# Side-chain replacements in a minibinder against a Flavobacteriales peptidase

The target is a peptidase from a Flavobacteriales bacterium.

Target sequence: MTSIVLSLILMTTNLLHVGQVAEYYFSLHEDQLQMKFVIEKDELFNFEFEGDCNFQKTTSLCLANYIKSNSTVKMNGEKINFDLGDSYTDHGHLILYFKAELKNVEIQSISIQNQCFFEFDSDYKNRIILDLDKFHKSYLLTKGKDSIHLK

Starting binder sequence: NYLRRKAENKALMDKVEELYKELKESDLSLEEMKQEVVKFKEENFFDPELRDVMNEFLEELKGAKTIKDFKYLFRKFMYDLAQKMTEQEKRDLQ

All structures and binding effects described here are predicted by computation, and none is measured.

## Variant 1: K76R and Y79L

On binder helix 4, K76 lies against target F45, while Y79 contacts target K41, F45 and T59 and hydrogen-bonds to T89. What happens when they become arginine and leucine?

Result: A large predicted loss. The binder can no longer be placed reliably, and the two replacements cannot be judged separately. The starting design remains the baseline.

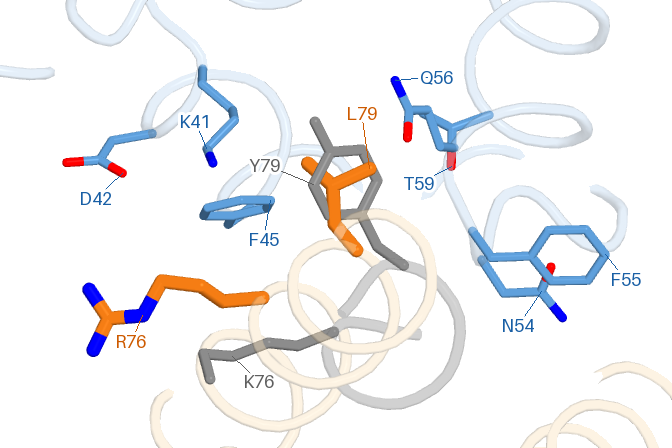
K76R and Y79L near target K41, F45 and T59, with old side chains gray, new ones orange and target residues blue. These views use one predicted model apiece and draw its polar contacts as dashes; the text follows the consensus of the predictions, so the two can differ.

## Variant 2: K76M

Can uncharged methionine stand in for binder K76 against target F45?

Result: The replacement is predicted to diminish binding sharply, so the baseline stays. M76 still contacts F45, but binder Y20 leaves target E48, and binder Y72 loses its hydrogen bond to the target D42 backbone. Nonpolar contact alone apparently does not reproduce lysine's role.

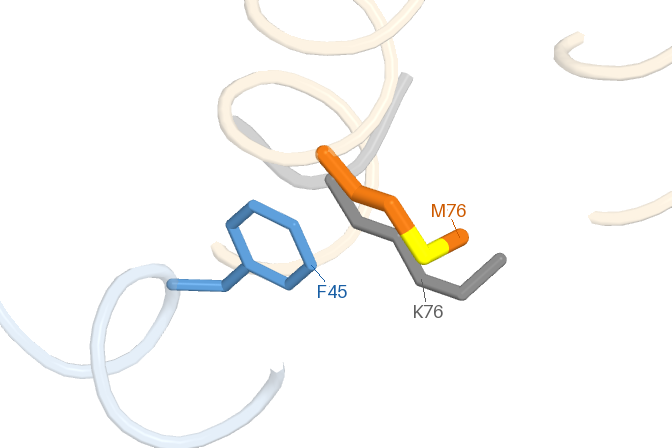
K76M beside target F45.

## Variant 3: M13G and A82G

Binder M13 on helix 1 and A82 on helix 4 both rest against target Q56. What follows from reducing both to glycine?

Result: The modelled interface improves, and this variant becomes the baseline. Both glycines only graze target F55, while binder E17 now settles against it. Removing bulk may let this target loop fit better, though neither replacement can be credited alone.

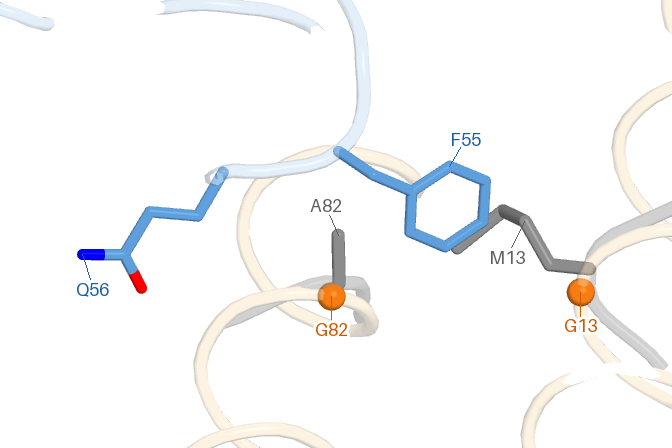
M13G and A82G with target F55 and Q56.

## Variant 4: G82Y

Binder G82 only brushes target F55. How does a bulky tyrosine fare here?

Result: G82Y is predicted to boost binding and joins the baseline. Y82 lies against target Q56 and K57, and the binder shifts. Its R75 and M78 reach Q56, and its E17 trades packing against target F55 for a hydrogen bond to N54. Broader coverage of the loop probably outweighs the hydrogen bond lost between binder Y79 and target T89.

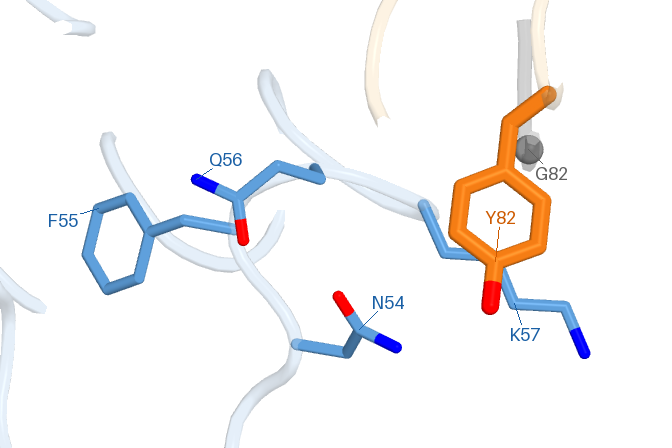
G82Y with target N54, F55, Q56 and K57.

## Variant 5: Y20F and E59D

Binder Y20, on helix 1, leans on target E48 and hydrogen-bonds to it, while E59, on helix 3, has no lasting target contact. What if Y20 loses its hydroxyl and E59 is shortened?

Result: Predicted binding is essentially unchanged, and the baseline stays. Neither new residue keeps hold of the target, and binder R75 loses contact with target F47. The hydrogen bond from Y20 appears dispensable.

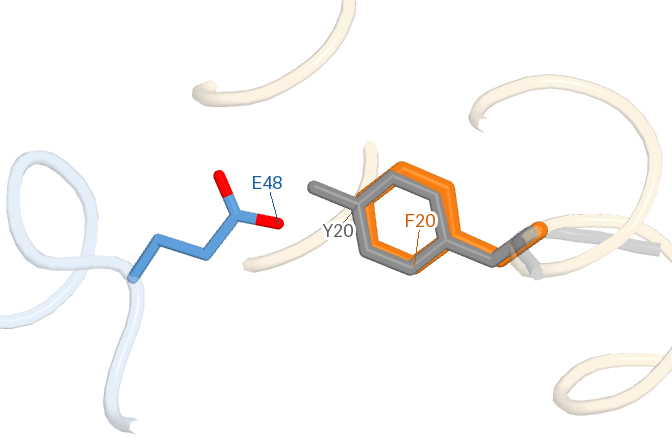
Y20F near target E48.

## Variant 6: Y20R and Y72F

Binder Y20 engages target E48. Y72, on binder helix 4, hydrogen-bonds to the target D42 backbone and contacts F45 and N46. What do arginine at 20 and phenylalanine at 72 do?

Result: The modelled interface deteriorates severely, and both are dropped. Despite its complementary charge, R20 forms no stable pair with E48. F72 touches D42, F45 and N46 but lacks the hydrogen bond. The binder shifts, breaking the links from its E17 to target N54 and from its R75 to target Q56. Either replacement could be responsible.

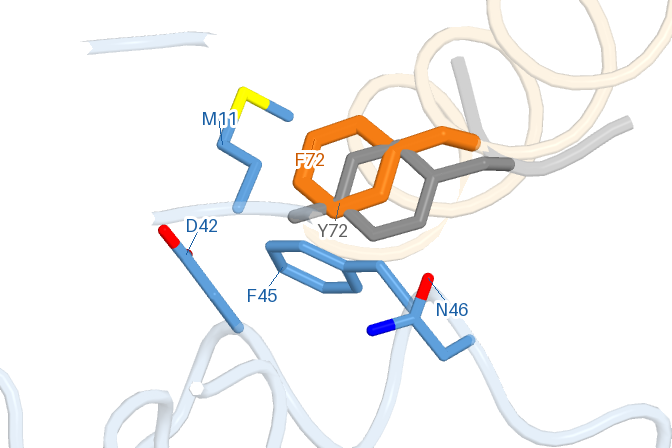
Y72F with target D42, F45 and N46.

## Variant 7: Y20R and E60P

Arginine again replaces binder Y20, the partner of target E48, while proline replaces E60, a helix 3 residue without persistent target contact. How does this pair fare?

Result: The predicted loss is large, with no dependable placement of the binder, so the baseline holds. Proline may disrupt the helix, and losing the ring at 20 may also contribute.

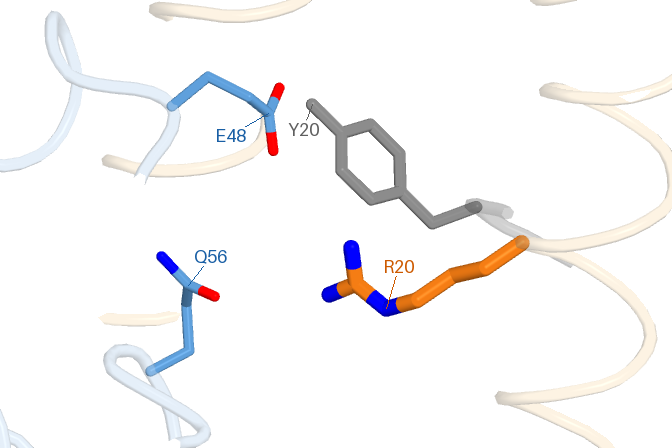
Y20R laid onto the earlier design's pose, with target E48 and Q56.

## Variant 8: E17A

Binder E17, on helix 1, hydrogen-bonds to target N54. What does trimming it to alanine do?

Result: E17A is predicted to diminish binding greatly and is discarded. A17 just brushes target Q56, the binder moves, and its R75 loses packing against target F47, E48 and Q56. The long polar glutamate may help hold the binder in position.

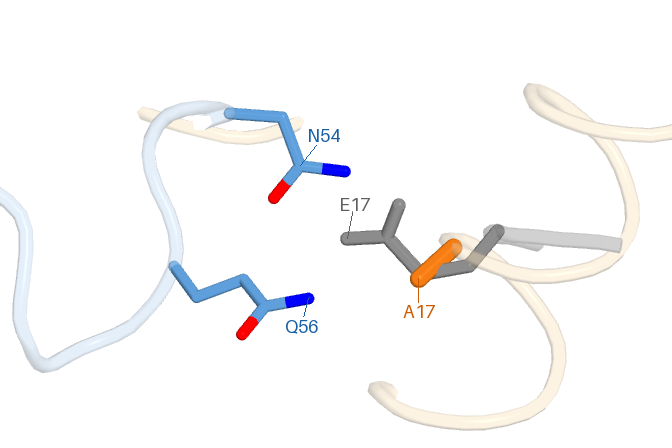
E17A near target N54 and Q56.

## Variant 9: Y79S

In the baseline, binder Y79 nestles among target K41, F45, Q56 and T59. What if serine keeps a hydroxyl here but removes the ring?

Result: A large predicted loss leaves the baseline in place. S79 hydrogen-bonds to K41 and touches F45, but no longer reaches Q56 or T59. The binder shifts, and its R75 loses packing against target E48. The new hydrogen bond seems a poor exchange for the ring's broad surface.

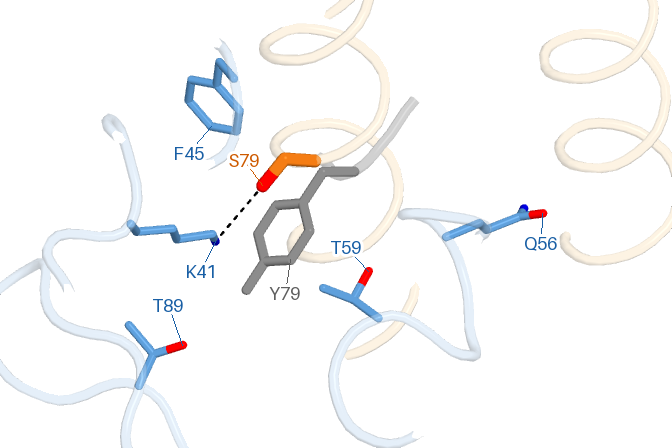
Y79S with target K41, F45, Q56, T59 and T89.

## Variant 10: Y20E and L73M

Binder Y20 contacts target E48, whereas L73, on helix 4, has no regular target partner. What comes of glutamate at 20 and methionine at 73?

Result: The modelled interface deteriorates badly, and neither is kept. No reliable bound arrangement emerges. Losing the ring and putting a negative charge near E48 is a plausible cause, although L73M may contribute.

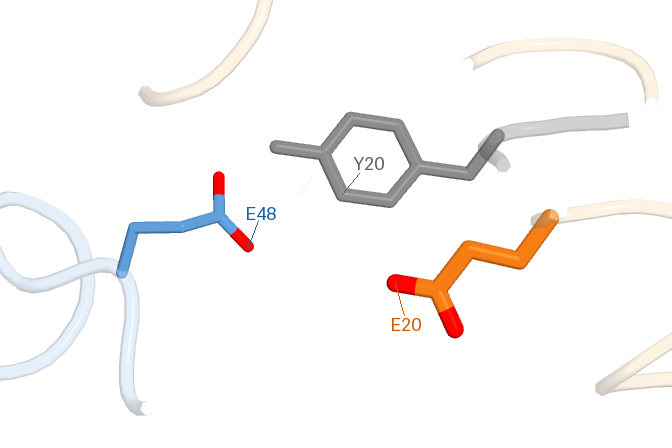
Y20E laid onto the earlier design's pose, with target E48.

## Variant 11: E59R and E60D

Neither E59 nor E60, on binder helix 3, consistently touches the target. Does reversing the first charge and shortening the second side chain matter?

Result: Predicted binding holds roughly level, and the baseline is retained. Both new residues stay out of the interface, which probably explains the tolerance.

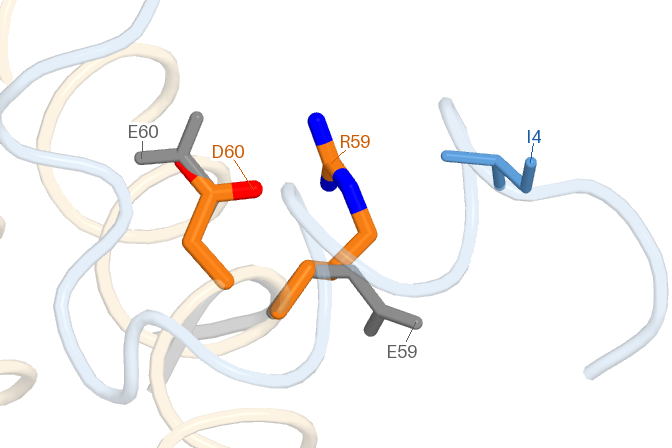
E59R and E60D with target I4.

## Variant 12: D69E and Q83E

D69 and Q83 sit on binder helix 4 without sustained target contacts. What happens when both become glutamate?

Result: The pair is predicted to diminish binding and is set aside. E69 finds no stable partner, E83 grazes target K41 and T89, and binder R75 leaves target Q56. These small changes do not clearly explain the loss.

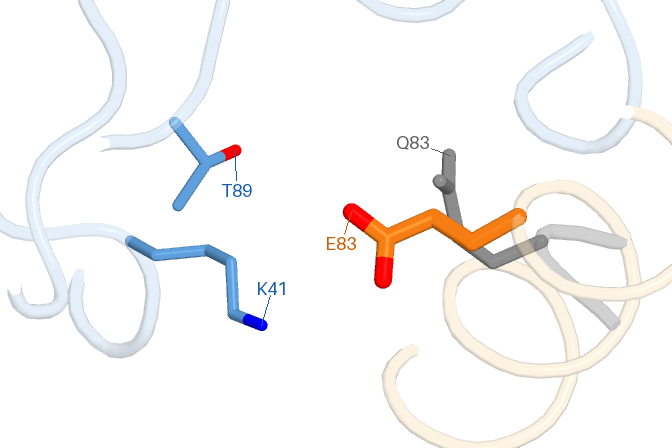
Q83E near target K41 and T89.

## Variant 13: G63P and A64G

Binder G63, in helix 3, and A64, in the following loop, lie outside the interface. What is the effect of rigid proline followed by flexible glycine?

Result: There is no appreciable predicted change, so the baseline stands. Neither new residue engages the target, and the end of a helix may accommodate such backbone changes.

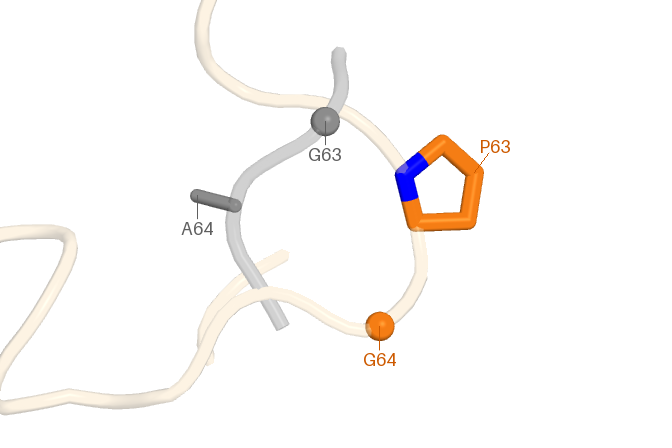
G63P and A64G, with the old binder laid onto the new pose.

## Variant 14: E17L

Can nonpolar leucine substitute for binder E17 and its hydrogen bond to target N54?

Result: A predicted loss, milder than with alanine, and E17 stays. L17 rests against target Q56 as the binder shifts. Binder R75, M78 and Y82 all leave Q56, the latter two gaining target F55, and binder K21 forms a salt bridge with target D52. These new contacts seem to compensate only partly for the arrangement that glutamate supports.

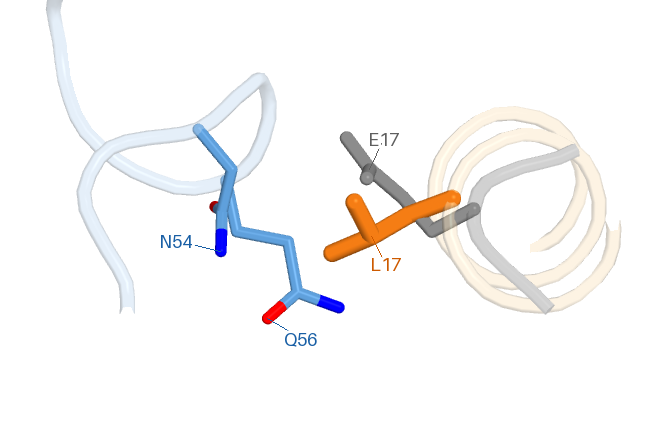
E17L with target N54 and Q56.

## Variant 15: Y20L

The ring of binder Y20 lies beside target E48. How does leucine, hydrophobic but not aromatic, compare?

Result: The modelled interface deteriorates, and Y20 is retained. L20 makes no lasting target contact, and binder R75 loses its packing against target F47 and E48 along with its salt bridge to E48. Since phenylalanine is tolerated, an aromatic ring here may help position R75.

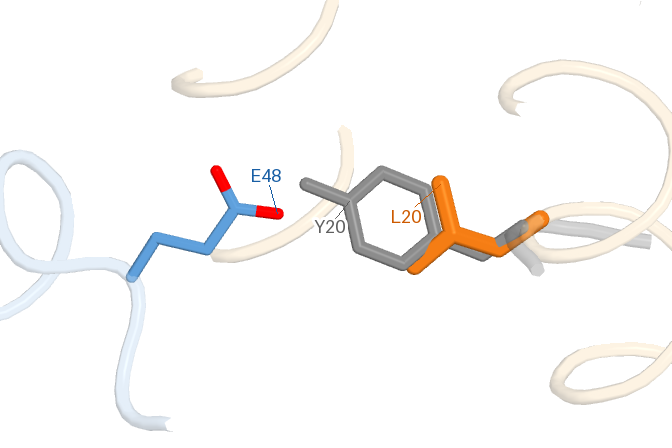
Y20L near target E48.

## The resulting design

The best design is variant 4, which carries M13G and A82Y relative to the start and shows a large predicted gain over it, with a confidently modelled interface.

Final binder sequence: NYLRRKAENKALGDKVEELYKELKESDLSLEEMKQEVVKFKEENFFDPELRDVMNEFLEELKGAKTIKDFKYLFRKFMYDLYQKMTEQEKRDLQ

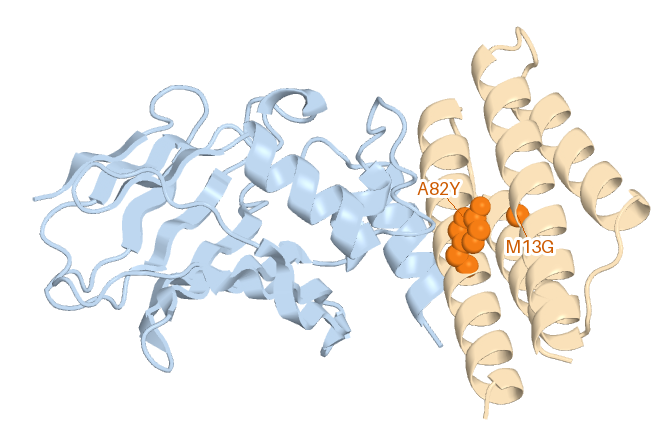
The whole final complex, with the target pale blue, the binder pale orange and side chains that differ from the start as orange spheres.

## What this target wants from a binder

The predictions favor large side chains on binder helix 4 covering target F45 and the loop around Q56. Tyrosine suits position 72 against target D42, F45 and N46, position 79 against K41, F45, Q56 and T59, and position 82 against Q56 and K57. Binder R75 hydrogen-bonds to the target F45 backbone and pairs with E48, while binder K76 and M78 contact F45 and Q56, respectively.

On helix 1, they favor glutamate at 17 for target N54 and an aromatic ring at 20 near target E48, which also forms a salt bridge with binder K24. Glycine fits at 13, although it is never tested alone.

The predictions argue against methionine at 76, serine at 79, alanine or leucine at 17, nonaromatic residues at 20, and the pairs K76R with Y79L and D69E with Q83E. Helix 3 tolerates several replacements without predicted benefit, but proline at 60 remains suspect.